# Substitutions in a minibinder against Streptomyces WhiB

The target was the transcription factor WhiB from Streptomyces.

Target sequence: MHRMTSTQARRMRRPVLQAAIDAGAKCVQADPDLFFRADGEPASTWQAQRAEAIRFCHGCPVRSACEELALRDGDGNDRIDDLVRGGRSGSELATLRVLQAQRLKAAITADEASDQEWSELATLAVELGSEARRMPTRSGGMPHQAELLSQQNERIAELAAKLAVVRTARRARTGWEVAA

Starting binder sequence: MEEIKKAFEEARKLAEENKKDEYIKVSKKFYELVDEFLEKKGIDINNYIAIEIDEWPGLIDMEDLEELFYLYEIYS

Predicted structure:
Amino acid sequence: MHRMTSTQARRMRRPVLQAAIDAGAKCVQADPDLFFRADGEPASTWQAQRAEAIRFCHGCPVRSACEELALRDGDGNDRIDDLVRGGRSGSELATLRVLQAQRLKAAITADEASDQEWSELATLAVELGSEARRMPTRSGGMPHQAELLSQQNERIAELAAKLAVVRTARRARTGWEVAA
Amino acid sequence: MEEIKKAFEEARKLAEENKKDEYIKVSKKFYELVDEFLEKKGIDINNYIAIEIDEWPGLIDMEDLEELFYLYEIYS
């Protein structure tokens, strides 16, 4: 089973971090209540439970992925001690988030940009396919048919141009077209 | 399995040396090997890493390459 380092986790985008967690997290076989303080739970009981949860996470090969997502998600609070995620108490997560604020901002921005790009590509591809399959002649007659086909072709060309813009921006991130 | 690691390291080196045509060939081979491996595990790369198929075999950026290699390692 592959272990993810903290350095690897910091470089990965959210979908791959989630894949690592889904494939390797040991806590999925544990009682999920282990990682959260119940309402009214006595402090001494929670302190023992928290220590057990932290120990459990330290054996997990993907602890670093869990920690990274916890930091990006904004989990934890320096005033409230009620959870463990990624082998860190809520106050530890809050402290680490402040110490790493610039890096995390960049990582969150990269996640958001990647997600937006993916959504835009998918939306444009669906719209392009729908327009290409549309049959404008079913209701219009011969003179309207030529005009409707021309309008359809213009919409297809517009969608293809939008798709090309998104693809060009994505390729610029590789540096091959700009640097070479 | 060692073939996948070799292809990954060769692709990284070619990118550092700015050898675009060779990079494209090696990164394509790398992608195909990883895809074949993951398909046997029931894993579709496109659920995790957005790689543009219409421009294939083109342009796996370095972030995609590193994420592909880690995705392989998760299931290896």

All structures and binding effects here were computed, and none was checked by experiment.

## Step 1: Y48V, E67V and Y70S

The call for Y48V, E67V and Y70S was that predicted binding fell below the starting design, the first baseline. Binder loop residue Tyr48 had rested on target Ala19. In binder helix 3, Glu67 had formed a salt bridge with target Arg13, and Tyr70 had covered a target patch including Met4 and Met12. The smaller replacements probably gave up these interactions, although the variant could not be placed reliably.

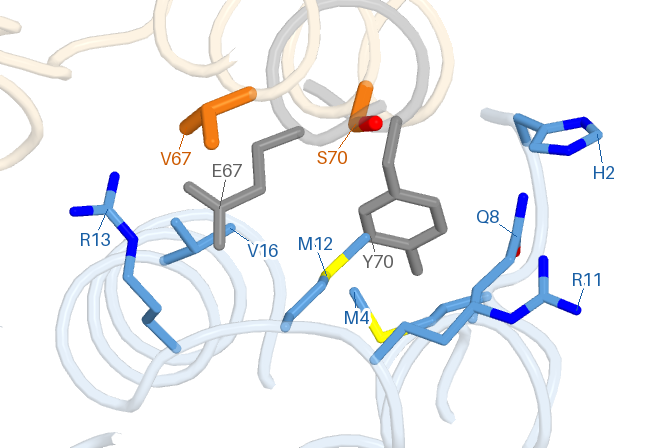
Y70S and E67V near target Met4, Met12 and Arg13, with old side chains gray, new ones orange and target residues blue. Each close-up shows one of several predicted models, with close polar atoms joined by dashes; the text goes by what most predictions agree on, which may be fewer bonds.

## Step 2: E52D, E67R and Y70N

The predicted affinity with E52D, E67R and Y70N trailed the baseline's. Binder loop residue Glu52 had paired with target Arg167, and aspartate has less reach. Arginine at 67 may have repelled target Arg13, while asparagine at 70 removed an aromatic surface. Without a dependable model of the complex, these remained guesses.

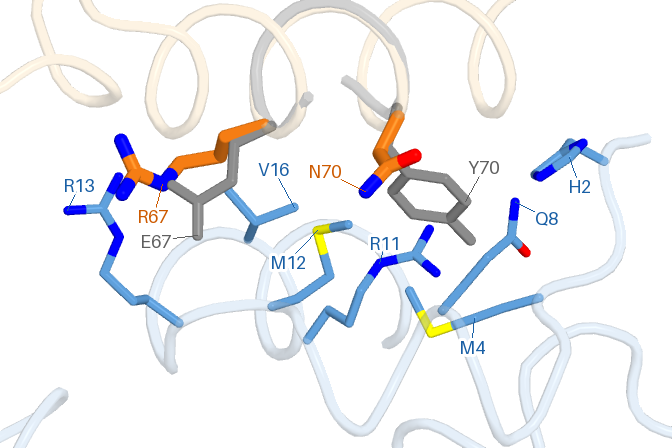
E67R and Y70N, overlaid on the earlier pose, near target Met12, Arg13 and Val16.

## Step 3: E67Y and Y70Q

Modeling suggested that the binder lost affinity with E67Y and Y70Q. No clear binding mode emerged. Binder Glu67 had also hydrogen-bonded to the backbone of target Arg13, a bond that a bulky tyrosine might struggle to reproduce, but the substitutions were not separated.

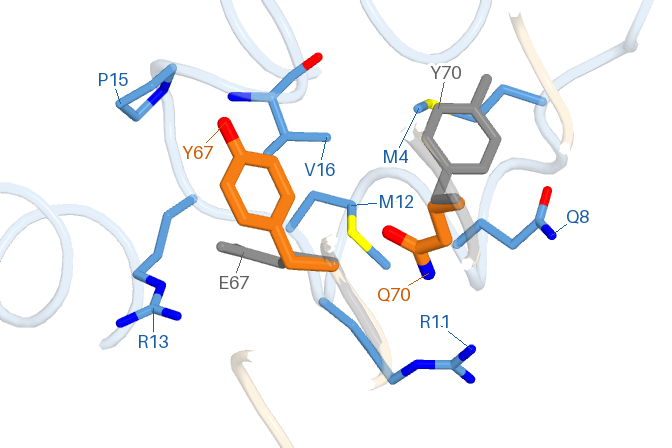
E67Y and Y70Q, overlaid on the earlier pose, near target Arg11, Met12 and Arg13.

## Step 4: K20Y

K20Y reduced predicted target engagement relative to the baseline. Lys20, in binder helix 2, had lain against target Trp176. Lysine's flexible chain can settle along an indole face, and a rigid ring may have fitted less easily, though the variant's placement was uncertain.

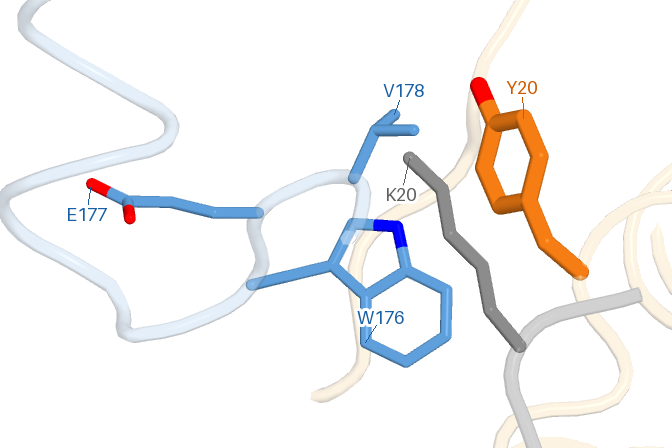
K20Y beside target Trp176, Glu177 and Val178.

## Step 5: N18E

N18E was about neutral for predicted binding and was not kept. Binder loop residue Asn18 had only grazed target Ala180, and glutamate made no lasting contact, consistent with a peripheral position.

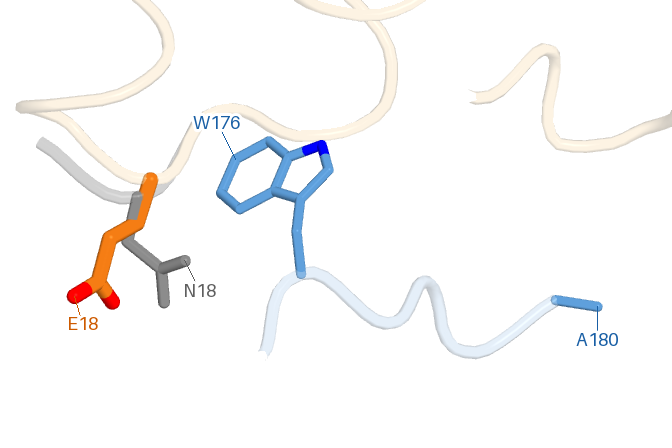
N18E with target Trp176 and Ala180.

## Step 6: L14W and I51W

For L14W with I51W, predicted binding was down. Leu14 in binder helix 1 had made no steady target contact, and loop residue Ile51 had only brushed target Arg170. These contacts did not explain the loss, and the variant gave no trustworthy complex.

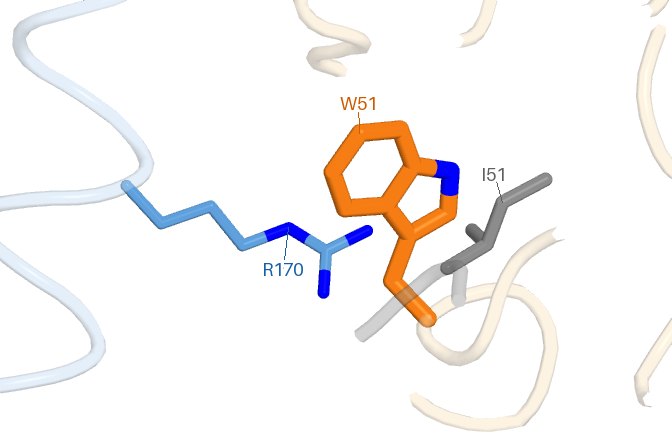
I51W, overlaid on the earlier pose, beside target Arg170.

## Step 7: A15M, A50S and E55W

The computed affinity with A15M, A50S and E55W fell short of the baseline's. Ala15 in binder helix 1 had touched target Trp176, while loop residue Ala50 had sat against target Trp118. Binder Glu55 had formed a salt bridge with target Arg171, which tryptophan cannot do. That was one plausible cost, but the new contacts were unresolved.

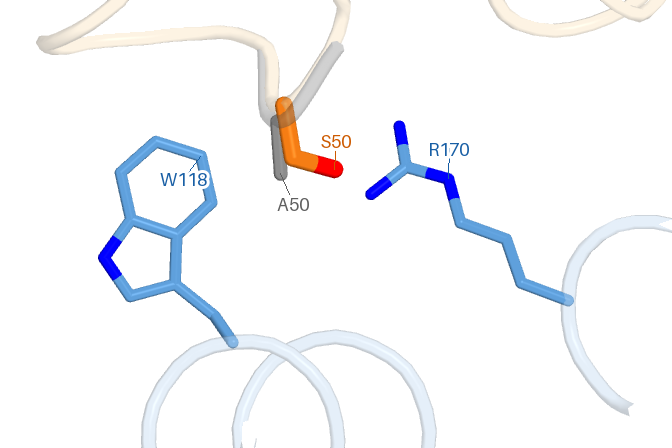
A50S, overlaid on the earlier pose, with target Trp118 and Arg170.

## Step 8: N47K and E73Q

Modeling suggested that the binder gained affinity with N47K and E73Q, and this became the baseline. Binder loop residue 47 went from no steady contact to grazing target Pro15, and Gln73 in helix 3 leaned on target His2 as glutamate had. Binder Asp64 and Glu67 actually lost their salt bridges to target Arg13, so the contacts left the gain unexplained.

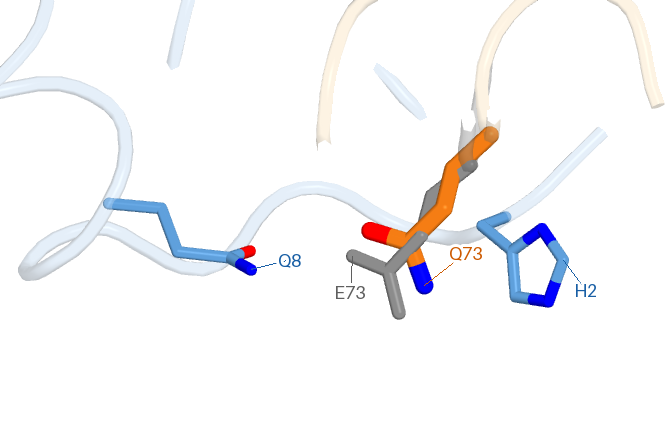
E73Q near target His2 and Gln8.

## Step 9: A50V and Q73D

A50V with Q73D sharply reduced predicted engagement. Binder Ala50 had fitted against target Trp118 while its backbone hydrogen-bonded to target Arg170. Branched valine may have disturbed that arrangement, or the short, charged Asp73 may have suited target His2 poorly. No reliable complex was available to decide.

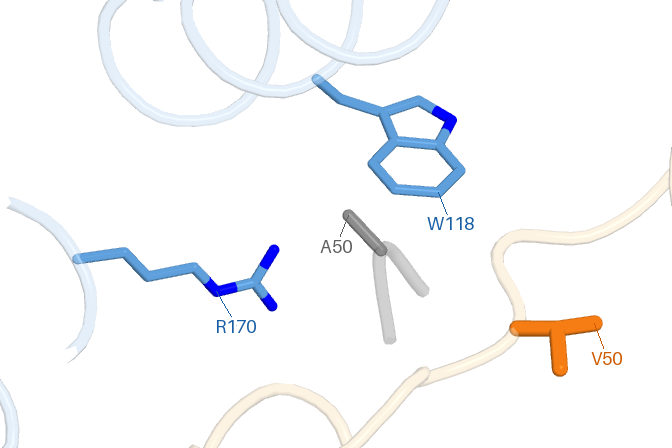
A50V, overlaid on the earlier pose, with target Trp118 and Arg170.

## Step 10: A50I and Q73D

A50I with Q73D was strongly unfavorable for predicted binding, again without a settled binding mode. Isoleucine also branches close to the backbone and might have crowded the loop near target Trp118. Because this step and the previous one shared Q73D, position 50 could not take the blame alone.

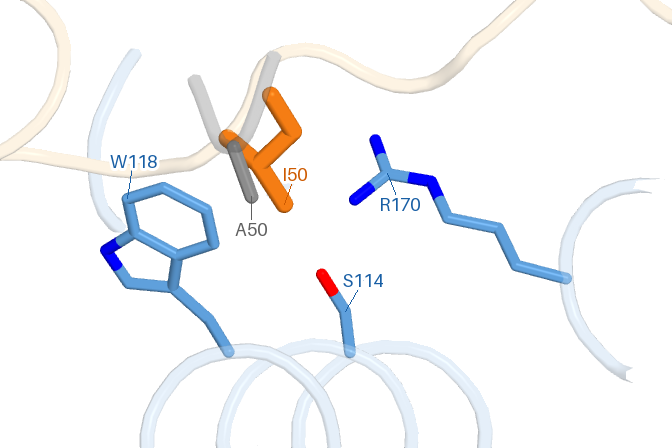
A50I, overlaid on the earlier pose, with target Ser114, Trp118 and Arg170.

## Step 11: A15R, A50P and P57N

The call for A15R, A50P and P57N was a large rise in predicted binding, and all were carried forward. Binder Arg15 stayed on target Trp176, and loop position 57 made no steady contact before or after. Binder Pro50 kept alanine's contacts with target Trp118 and Arg170 and also reached target Arg13.

Elsewhere, binder Glu52 gained contact with target Trp118. Binder Asp64 and Glu67 recovered their salt bridges to target Arg13, although Asp64 lost its bridge to target Arg170. Proline restricts the backbone and may have held the loop in a suitable shape, but its contribution was not isolated.

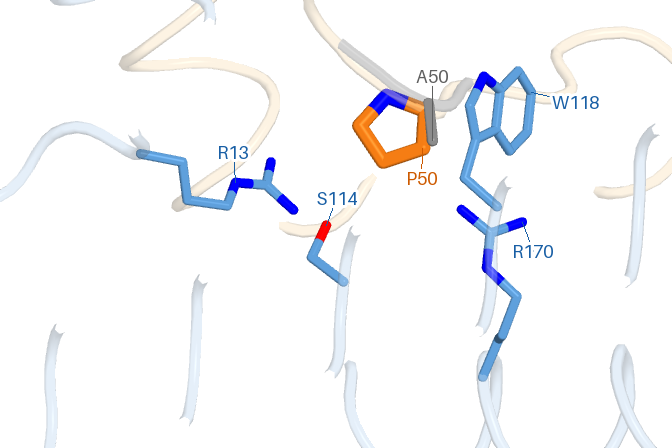
A50P among target Arg13, Ser114, Trp118 and Arg170.

## Step 12: R15N, K47M and Y70F

The predicted affinity with R15N, K47M and Y70F lagged far behind the new baseline's. Binder Arg15 had lain on target Trp176, which the shorter asparagine might not reach, whereas Lys47 had hardly touched target Pro15. Phenylalanine kept the ring that had met target Met4, Met12 and Ala20 but lacked the hydroxyl. The complex was too uncertain to show what mattered.

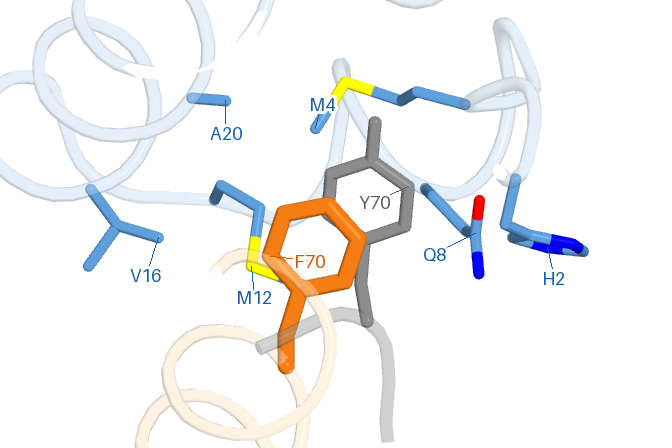
Y70F near target Met4, Met12 and Ala20.

## Step 13: E52W, L59F and D61R

Modeling suggested that the binder lost much affinity with the loop substitutions E52W, L59F and D61R. Binder Trp52 touched target Ala125, Leu163 and Arg167 but gave up glutamate's salt bridges to Arg167 and Arg170. Binder Phe59 stayed on target Trp176 and added Thr174, while Arg61 brought positive charge close to target Arg13 and Arg170. The new packing apparently could not offset poorer charge matching.

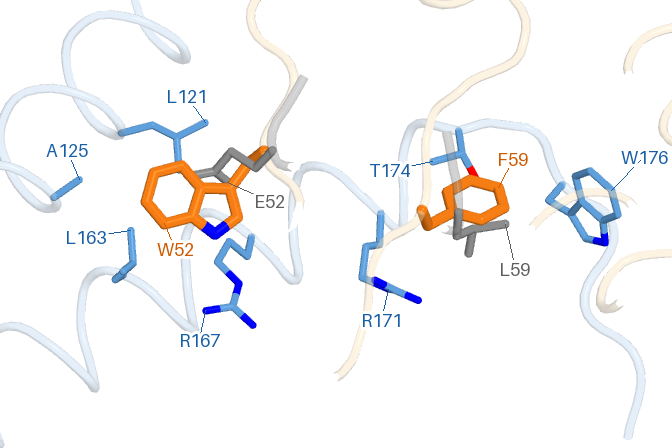
E52W and L59F with target Ala125, Leu163, Arg167, Thr174 and Trp176.

## Step 14: E67Q

E67Q greatly improved predicted engagement and joined the baseline. Binder Gln67 gave up the salt bridge to target Arg13 and the contact with Val16, but kept the hydrogen bond to Arg13's backbone and added another to the backbone of target Arg11. An amide can both donate and accept hydrogen bonds, which probably suited this stretch of backbone better than a carboxylate did.

Nearby, binder Glu63 replaced Asp64 as the partner of target Arg13, and binder Tyr70 gained packing and a hydrogen bond with target Arg11.

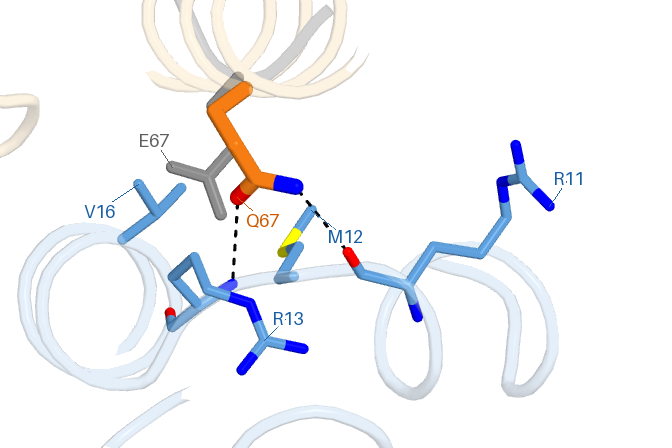
E67Q beside target Arg11, Met12, Arg13 and Val16.

## Step 15: K19G and Y70Q

K19G with Y70Q was roughly neutral for predicted binding, so the baseline stayed. Binder loop position 19 only skimmed target Trp176 either way. Binder Gln70 lost tyrosine's hydrogen bond to target Arg11 but lay against Met12 and Val16. New salt bridges, from binder Lys20 to target Glu177 and from binder Glu52 to target Arg170, may have compensated.

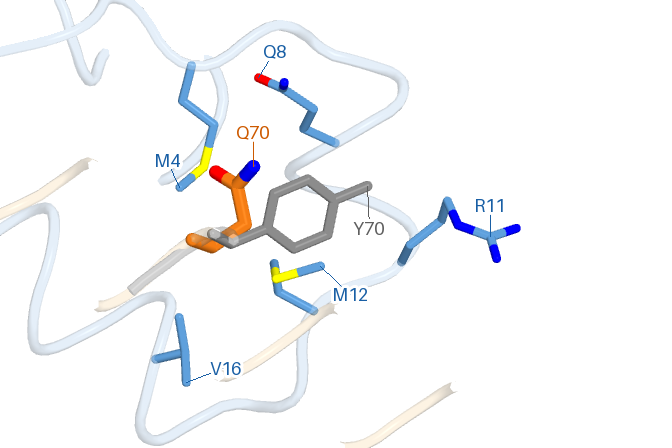
Y70Q near target Arg11, Met12 and Val16.

## Step 16: R15N, K19R and Y70K

For R15N, K19R and Y70K, predicted binding was far down. Binder Arg15 had rested on target Trp176 and hydrogen-bonded to the backbone of Thr174, whereas Asn15 scarcely reached the ring. Binder Arg19 made no steady contact. Binder Lys70 hydrogen-bonded to target Gln8 instead of Arg11, and binder Tyr75 left target Ala23. Either the shortened residue 15 or added positive charge near the target's arginines could have contributed.

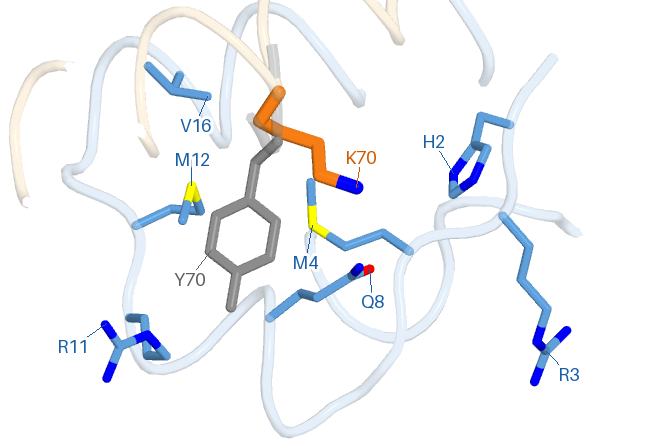
Y70K among target Met4, Gln8, Arg11, Met12 and Val16.

## Step 17: R15M, K47P and L59V

The expected affinity with R15M, K47P and L59V trailed the baseline's. Binder Met15 stayed on target Trp176 but lost the hydrogen bond to Thr174, and binder Val59 barely reached the ring that leucine had pressed against. Binder Pro47 merely grazed target Pro15. Gains elsewhere, including a salt bridge from binder Asp61 to target Arg173, apparently did not make up the difference.

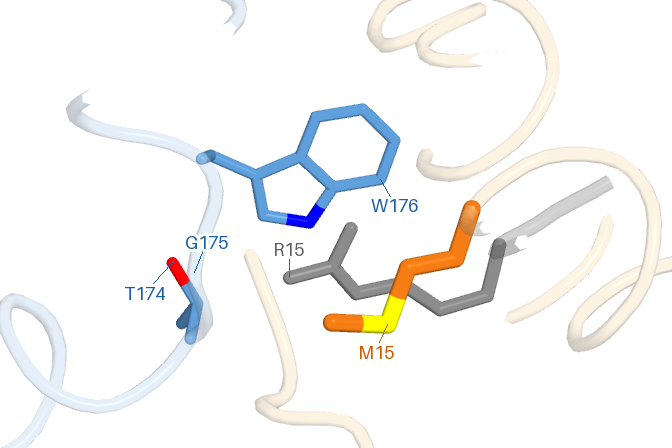
R15M beside target Thr174, Gly175 and Trp176.

## The resulting design

The best design came from step 14. It carried A15R, N47K, A50P, P57N, E67Q and E73Q, had a confidently modeled interface, and was predicted to bind far better than the start.

Final binder sequence: MEEIKKAFEEARKLREENKKDEYIKVSKKFYELVDEFLEKKGIDINKYIPIEIDEWNGLIDMEDLEQLFYLYQIYS

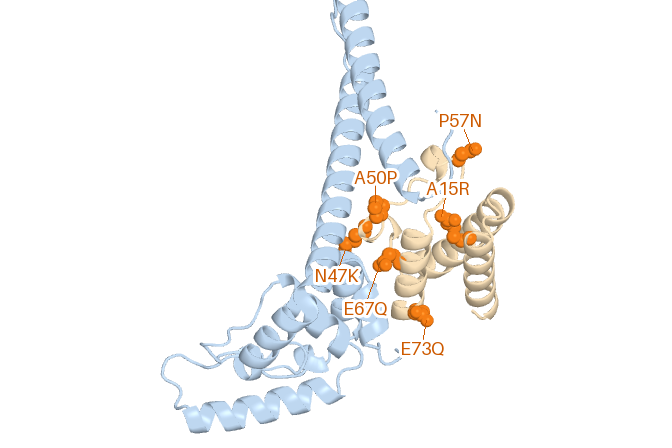
The final complex, with the target pale blue, the binder pale orange and side chains changed from the start as orange spheres.

## What WhiB wanted from a binder

Along target Arg11 to Arg13, the predictions favored glutamine at binder position 67 to hydrogen-bond with the backbone, the only gain traced to a single substitution. Binder Glu63 and Glu66 supplied the negative charge there. Tyrosine fitted position 70, though glutamine was tolerated alongside K19G.

Around target Trp118, Arg167, Arg170 and Arg171, the favored binder had proline at 50 and acidic residues at 52, 55 and 64. It surrounded target Trp176 with long or aromatic side chains, namely Arg15, Lys20, Tyr23 and Leu59.

The predictions disfavored tyrosine at binder position 20. Less certainly, since these came in combinations, they argued against shortening 15 or 59, putting valine or isoleucine at 50 with aspartate at 73, replacing the loop's acids with tryptophan, and placing positive charge at 61, 67 or 70 near the target's arginines.